Researcher: The target is a bacterial restriction endonuclease subunit S.

Target sequence: MKLGEIGIFLSSLTGKIKEDFEQGNAKYIPYKNVYKNTFIDIRSLEKVNVREEEKQNTVKKGDILFTISSETPEEAGMSSVLADEIKDCYVNSFCSLFRFNSLSDKNIYFYGYLLRHHTIREYFRKTAQGSTRFNLSRESFKNLSFLVPKLEEQQKIADCLLSLDEKIDAETEQVAQLQQHKKGLLQQLLV

Starting minibinder: SEDDEKYQALVDELFALVDEYLAKLKEKKGIDITMMDVLNNPGVIDFEPADKLAQAFQEYLTGGDNYDKPIAILKKAIAEAKAKIAAL

Structure prediction before any mutation:
């Protein structure tokens, strides 16, 4: 199936100035959040002032966000899925906002992992254009093609990968704690 | 398509101008702002062409086969960027 056949692109937050940020009741997904995370980290959101008359699009659970530009072709089209229910949330203007036509046959966690799979990464690497920076065309996004299993299998794959990520996160935290402990002992034992 | 190629060339040109502006800003004012800082928050500098770049992309992505609006935005942003760089 092709991405452009199963959903639409919506306009991301535009037209905000410096004074609009770090204030207001709305939430803002910065570029780095999309770039770094397979799933949007809702603890790494910023505040932004967005007035109702602006009629900007909010993000919704199940939306896919893509970066539009990179310094290397290998980093083109980094994706992140909003897996949480969140209100009054907007995404950075250098990200594309994609919304599925229907989620009835889709596991959003499966799609989060799928869109960062090496086959998809290689597609974006090959289609990225530019000399100074590497950008993706609208056609590159719409023509992204993939095979997906039925929903039951999507669920099994997602559950497995989520379980592995939980274990990786726990091990990473343990390493960080051991490193901090070692640092503290060195400070106590040396001069 | 020919319009898509024109759009992409203008995007590439405008990104290069943003890089040039950031380089001059560091050289002449000691302000060390990277392209990633601009991507993360275009308002981090007083450089409207960077916001227009993002606006043009959003118009391009959502505008179907109509290239007139995103191309017009990019052409204006490029002229403004060149003027701001020359004034720096």
């Amino acid at each position: 199936m092709k991405l452009g056949e199963i959903g639409i692109f919506l306009s991301s937050l535009t037209g905000k100035i410096k004074e609009d940020f770090e204030q207001g009741n709305a939430k803002y997904i910065p570029y780095k959040n999309v770039y770094k995370n397979t799933f949007i980290d809702i603890r790494s959101l910023e505040k932004v002032n967005v007035r109702e008359e602006e009629k900007q699009n909010t993000v919704k659970k199940g939306d896919i966000l893509f970066t539009i530009s990179s310094e290397t072709p290998e980093e083109a089209g980094m994706s992140s899925v909003l897996a949480d229910e969140i209100k009054d949330c907007y995404v950075n203007s250098f990200c594309s906002l994609f919304r599925f036509n229907s989620l009835s046959d889709k596991n959003i966690y499966f799609y989060g992992y799928l869109l960062r799979h090496h086959t998809i990464r290689e597609y974006f690497r090959k289609t990225a254009q530019g000399s100074t920076r590497f950008n993706l065309s609208r056609e590159s996004f719409k023509n992204l093609s993939f095979l997906v299993p039925k929903l039951e299998e999507q669920q099994k794959i997602a559950d497995c990968l989520l379980s592995l990520d939980e274990k990786i996160d726990a091990e990473t935290e343990q390493v960080a704690q051991l490193q901090q402990h070692k640092k503290g002992l060195l400070q106590q034992l040396l001069v | 398509s020919e319009d898509d190629e024109k759009y992409q060339a203008l995007v590439d040109e405008l990104f290069a101008l943003v890089d040039e502006y950031l380089a001059k800003l560091k050289e002449k004012k000691g302000i060390d702002i990277t392209m990633m800082d601009v991507l993360n928050n275009p308002g981090v500098i007083d450089f409207e062409p960077a916001d227009k770049l993002a606006q043009a992309f959003q118009e391009y992505l959502t505008g179907g086969d109509n290239y007139d609006k995103p191309i017009a935005i990019l052409k204006k942003a490029i002229a403004e960027a060149k003027a701001k760089i020359a004034a720096l």

Modeller: Every structure and outcome here is a computed prediction, with nothing measured at the bench.

Researcher: Does changing the binder's alanine 54 to phenylalanine and tyrosine 67 to glutamine improve binding, or is it a liability?

Modeller: It's a large predicted liability. Phe54 meets the same target residues as alanine, Ser93 and Phe94, so its bulk may simply crowd them. Gln67 loses tyrosine's hydrogen bond to the target's Arg138. The starting design remains the incumbent.

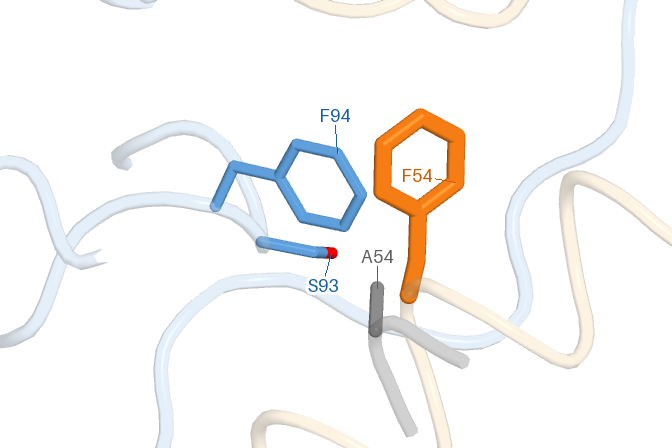
Alanine 54 to phenylalanine beside Ser93 and Phe94, with the old side chain gray, the new orange and target residues blue. Here and below, any dashes link polar atoms that lie close in one sampled model; the text goes by what most predictions agree on, which may be fewer bonds.

Researcher: Does the binder attach better after valine 11 to alanine, asparagine 40 to arginine and aspartate 51 to serine?

Modeller: No, it's predicted to attach less well. Arg40 gains a salt bridge to the target's Glu46 but gives up asparagine's hydrogen bonds to the backbone of Tyr31 and Lys32, perhaps a poor trade. The other edited positions hardly reach the target.

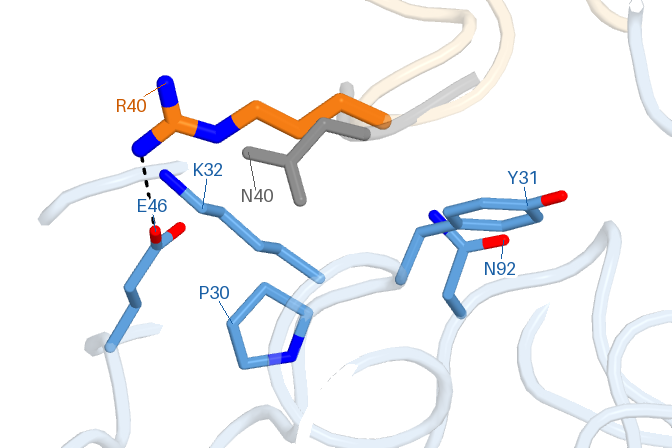
Asparagine 40 to arginine, with target Tyr31, Lys32, Glu46 and Asn92.

Researcher: Predict what glutamine 8 to glutamate, alanine 54 to valine and glycine 63 to alanine do for target engagement.

Modeller: Probably much weaker engagement. Glu8 rests against the target's Gln129, and Ala63 stays peripheral. Val54 finds no new partner, while the binder's Thr62, on the same helix, loses the target's Leu10 and Ser11. Extra bulk at 54 may displace that helix.

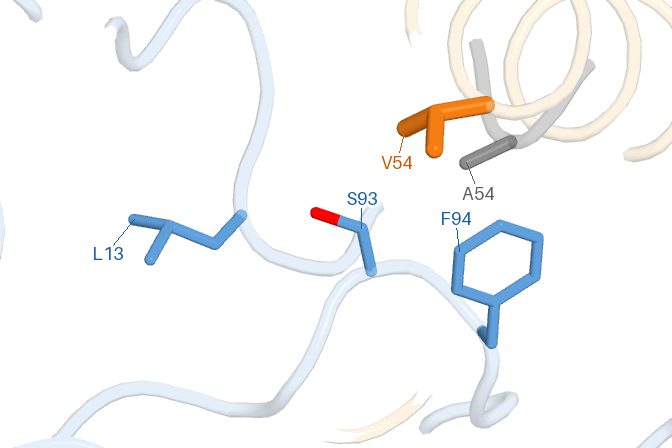
Alanine 54 to valine, with target Leu13, Ser93 and Phe94.

Researcher: If the binder carried glycine 43 to tryptophan and leucine 61 to serine, would binding get stronger?

Modeller: No, predicted binding stays about the same, so the incumbent stands. Trp43 reaches from a loop onto the target's Lys16, Ile17, Lys18 and Phe21. Ser61 surrenders leucine's packing against target Phe9, Ser96 and Arg138. Gain and loss may cancel.

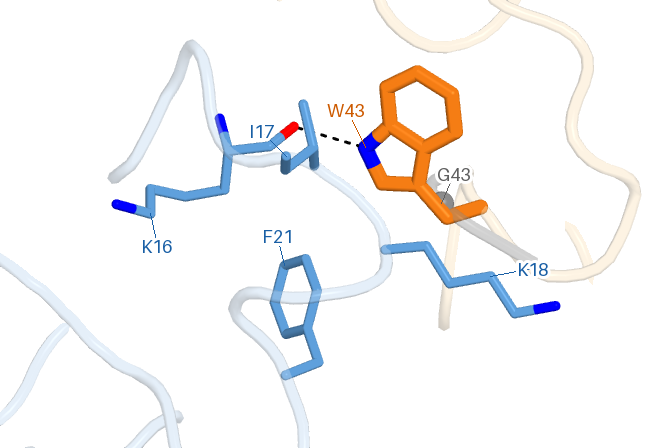
Glycine 43 to tryptophan, with target Lys16, Ile17, Lys18 and Phe21.

Researcher: Do methionine 36 to arginine and leucine 39 to phenylalanine bring stronger binding than the incumbent's?

Modeller: Yes, stronger binding is predicted, and this variant becomes the incumbent. In the second helix, Arg36 trades methionine's packing on target Tyr31 and Lys32 for a salt bridge with Glu75. Phe39 keeps leucine's partners, and its broader ring adds target Ser69, Ser70 and Glu71. The binder's Asp19 also pairs with the target's Arg133. Either edit could be responsible.

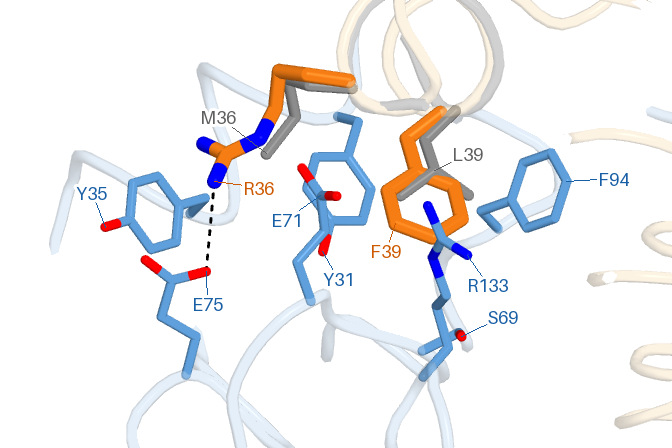
Leucine 39 to phenylalanine and methionine 36 to arginine, with target Tyr31, Ser69, Glu71, Glu75 and Phe94.

Researcher: Are aspartate 19 to glutamine, asparagine 40 to phenylalanine and phenylalanine 57 to methionine an improvement or a liability?

Modeller: A predicted liability. Neutral Gln19 loses the salt bridge to the target's Arg133. Phe40 lies against target Tyr31 and Lys32, but its ring cannot replace asparagine's hydrogen bond. Met57 keeps most of its packing, losing target Ser69.

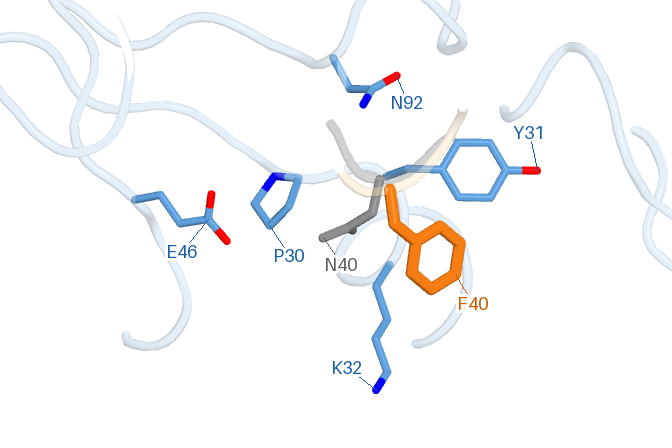
Asparagine 40 to phenylalanine, with target Tyr31, Lys32 and Asn92.

Researcher: Is attachment better after arginine 36 to glutamate, phenylalanine 39 to methionine and leucine 61 to alanine?

Modeller: No, predicted attachment is far poorer. With its charge reversed, position 36 abandons the target's Glu75 for Lys32. Met39 no longer covers target Ser69 through Glu71, and Ala61 is too short to keep leucine's packing on Ile68, Arg138 and Phe141.

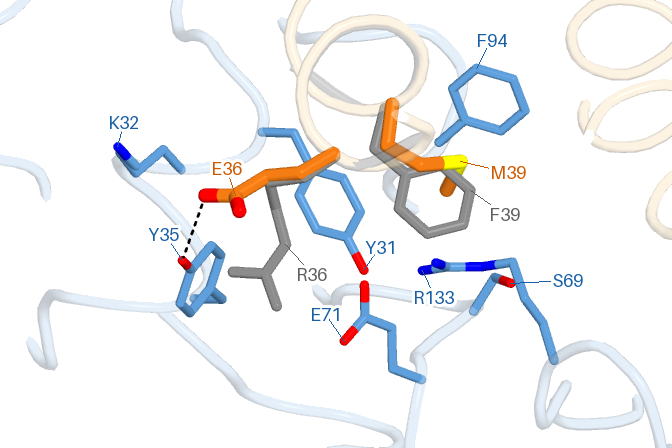
Phenylalanine 39 to methionine and arginine 36 to glutamate, with target Tyr31, Lys32, Ser69, Glu71 and Phe94.

Researcher: What do you expect from aspartate 19 to alanine, arginine 36 to lysine and glutamine 55 to phenylalanine?

Modeller: Probably much weaker engagement. Phe55 gains packing on the target's Thr14, but the salt bridges to its Arg133 and Glu75 disappear. Lysine keeps the charge at 36, so arginine's reach and forked tip may be what suit Glu75.

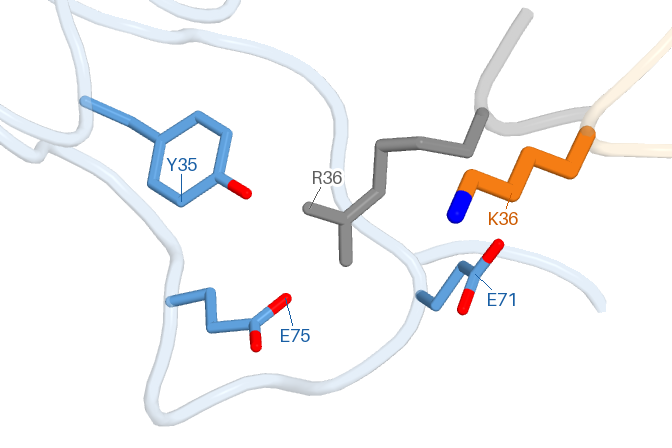
Arginine 36 to lysine, with target Tyr35, Glu71 and Glu75.

Researcher: With asparagine 41 to phenylalanine, glycine 43 to serine and phenylalanine 57 to leucine, would binding strengthen?

Modeller: No, it's expected to stay about the same. Phe41 adds the target's Tyr28 to its Phe21 contact, and Ser43 hydrogen-bonds to the target's Lys16 backbone. The smaller Leu57 keeps target Ile68 and Phe94 but loses Ser69 and Asn135, possibly offsetting those gains. The incumbent stays.

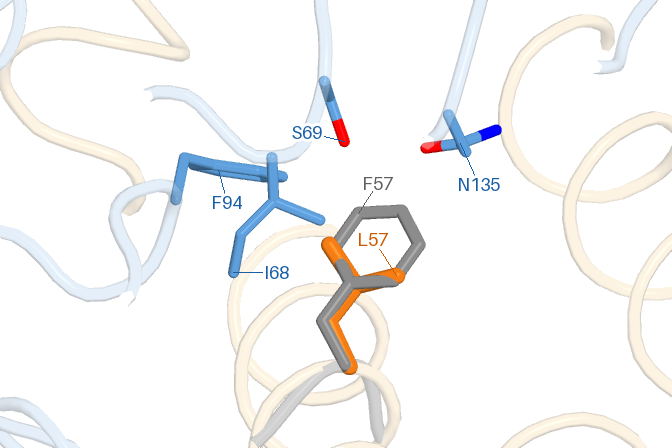
Phenylalanine 57 to leucine, with target Ile68, Ser69, Phe94 and Asn135.

Researcher: Do aspartate 12 to proline and aspartate 65 to serine give stronger binding than the incumbent's?

Modeller: No, predicted binding roughly matches it, and neither edit is kept. Asp12 only grazes the target's loop around Ser131, so proline has little contact to lose. Ser65 removes a negative charge near the target's Glu139, without evident benefit.

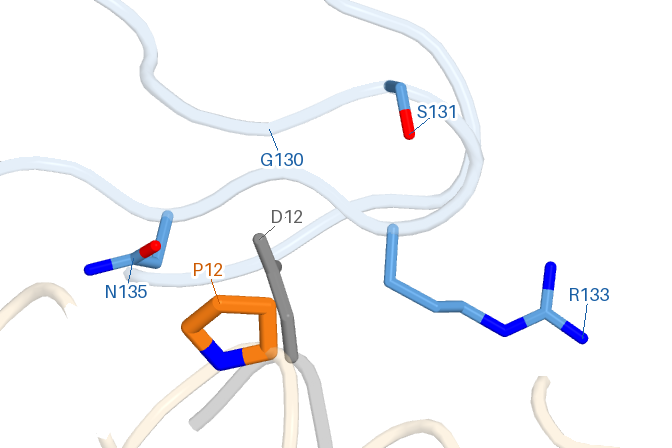
Aspartate 12 to proline, with target Gly130, Ser131, Arg133 and Asn135.

Researcher: Do phenylalanine 39 to leucine and lysine 69 to glutamate help or hurt?

Modeller: Neither; they're predicted to be neutral and aren't kept. Leu39 retains target Phe94 and Asn92 but loses the ring's other contacts, while binder position 69 has no steady partner either way. This hints that Arg36 matters more than Phe39 to the earlier gain, although the accompanying edit prevents a clean comparison.

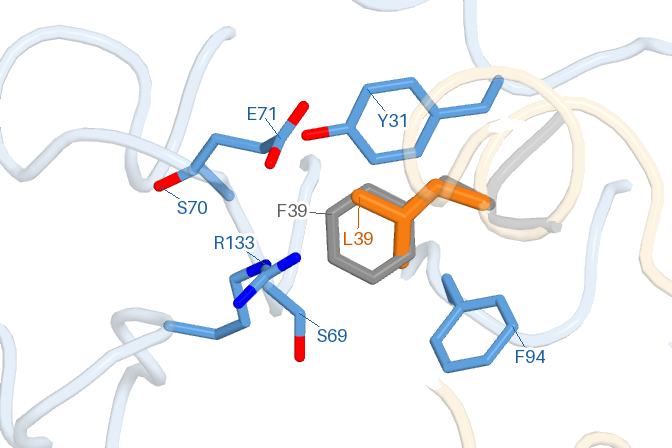
Phenylalanine 39 to leucine, with target Tyr31, Ser69, Ser70, Glu71 and Phe94.

Researcher: Does the binder attach better after leucine 53 to valine and glutamine 58 to glutamate?

Modeller: No, less well in the prediction. Val53 still touches the target's Phe94, but Glu58 loses glutamine's hydrogen bonds to the backbone of target Ser12, Ser93 and Cys95. An amide can donate hydrogen bonds and a carboxylate cannot, which may explain it.

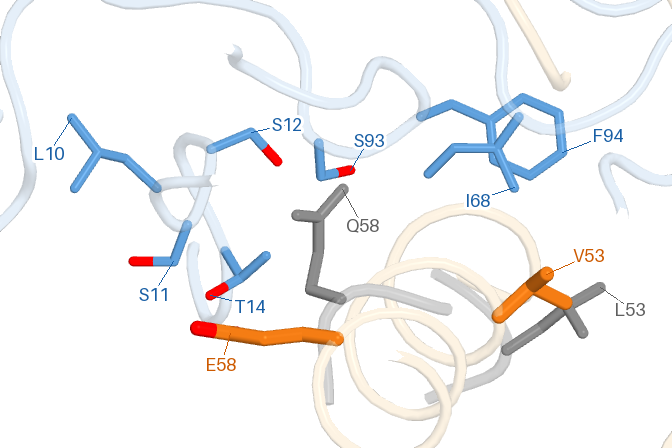
Glutamine 58 to glutamate and leucine 53 to valine, with target Ser11, Ser12, Ser93 and Phe94.

Researcher: Predict the consequence of arginine 36 to valine, asparagine 41 to serine and alanine 54 to leucine.

Modeller: Probably far weaker engagement. Val36 touches the target's Glu71 but cannot pair with Glu75. Ser41 exchanges packing on target Phe21 for a hydrogen bond to Glu46. Leu54 gains no partner, and the binder's neighbouring Leu53 loses target Phe94, again suggesting crowding.

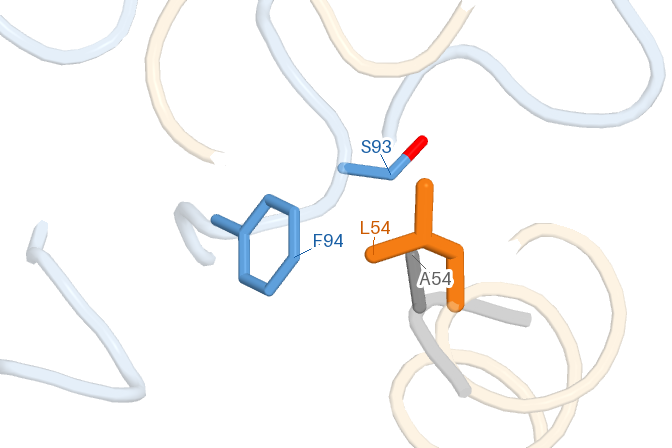
Alanine 54 to leucine, with target Ser93 and Phe94.

Researcher: If it carried glutamine 8 to phenylalanine, aspartate 19 to serine and arginine 36 to glutamine, would it bind more strongly?

Modeller: No, predicted binding weakens instead. Phe8 spreads from the target's Gln129 onto Asn135 and Ser137, but that apparently cannot repay the lost salt bridges to its Arg133 and Glu75.

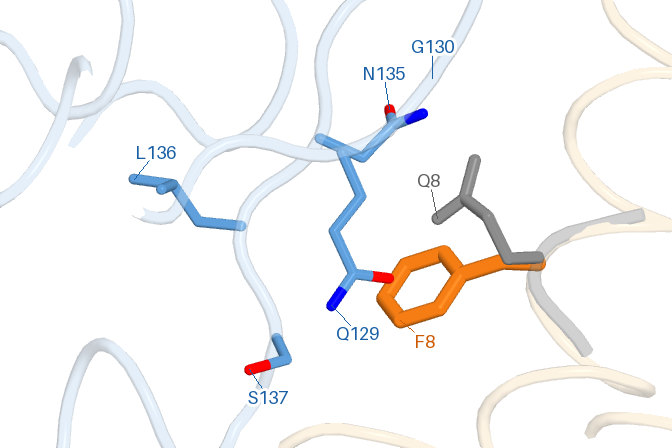
Glutamine 8 to phenylalanine, with target Gln129, Asn135 and Ser137.

Researcher: Do phenylalanine 15 to asparagine, alanine 50 to valine and glutamine 58 to asparagine strengthen binding over the incumbent's?

Modeller: Yes, stronger binding is predicted, making this the incumbent. Where phenylalanine only leans on the target's Arg133, Asn15 also hydrogen-bonds to it. Val50 packs against target Phe94, which alanine hardly reaches. Asn58 remains an amide, keeping backbone bonds to target Ser12 and Ser93 and adding Ser12's side chain, though losing Cys95. The credit can't be divided.

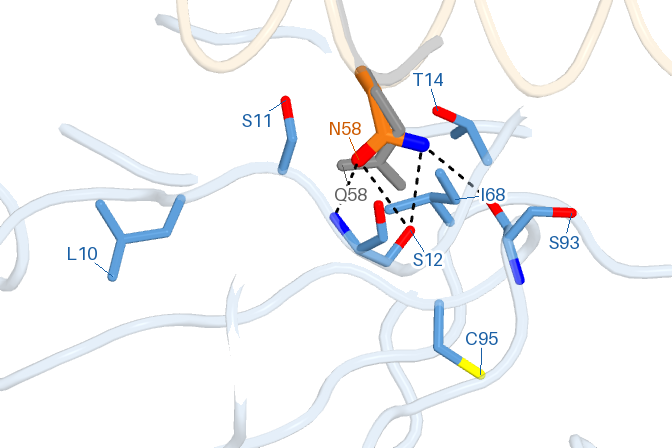
Glutamine 58 to asparagine, with target Ser11, Ser12, Thr14, Ser93 and Cys95.

Researcher: Are methionine 35 to glutamate, phenylalanine 39 to threonine and glycine 64 to glutamine an improvement or a liability?

Modeller: They're predicted to be a liability. Glu35 and Thr39 both bond to the target's Arg133, but the binder's Asn15 loses its hydrogen bonds there, perhaps through competition. Glu35 also gives up target Phe94 and sits near the like-charged Glu71, while Thr39 loses Ser69 and Ser70. Gln64 preserves the backbone bond to target Arg138.

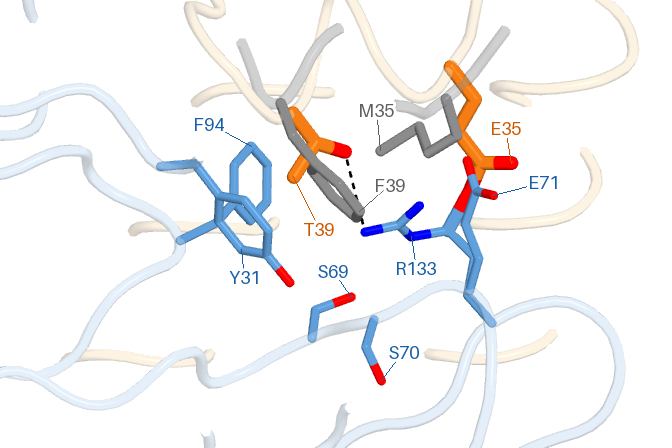
Phenylalanine 39 to threonine and methionine 35 to glutamate, with target Tyr31, Glu71, Phe94 and Arg133.

Researcher: Which design is best overall?

Modeller: The incumbent, carrying Asn15, Arg36, Phe39, Val50 and Asn58. Its predicted binding is far better than the starting design's, and its interface is modelled with confidence.

Final sequence: SEDDEKYQALVDELNALVDEYLAKLKEKKGIDITMRDVFNNPGVIDFEPVDKLAQAFNEYLTGGDNYDKPIAILKKAIAEAKAKIAAL

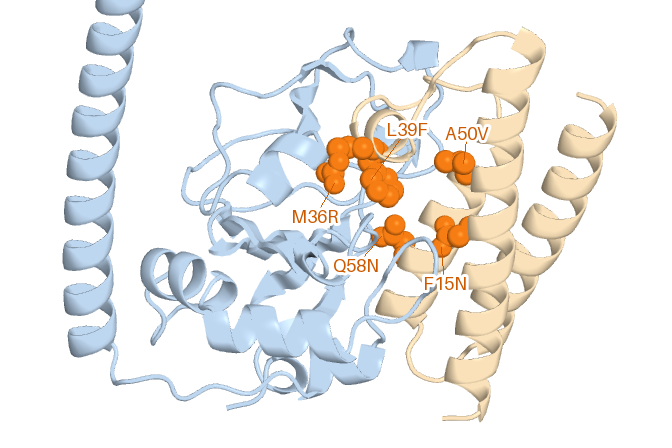
The final complex, with the target pale blue, the binder pale orange and changed side chains as orange spheres.

Researcher: What does this target want from a binder?

Modeller: The predictions favor nonpolar side chains at binder positions 35, 39, 50, 53 and 57 around the target's Phe94, with small alanine at 54. They favor Arg36 facing target Glu75, Asp19 and Asn15 facing Arg133, and amides at 40 and 58 that bond to the target's backbone. Binder Tyr60 and Gly64 hold the target's Arg138, with Leu61 packing nearby.

They disfavor enlarging 54, replacing Arg36 or Asp19, putting arginine or phenylalanine at 40, and placing glutamate at 35 or 58. Extra contacts around 41 and 43 bring no net predicted gain in these variants. Because the edits come in groups, each preference remains an inference.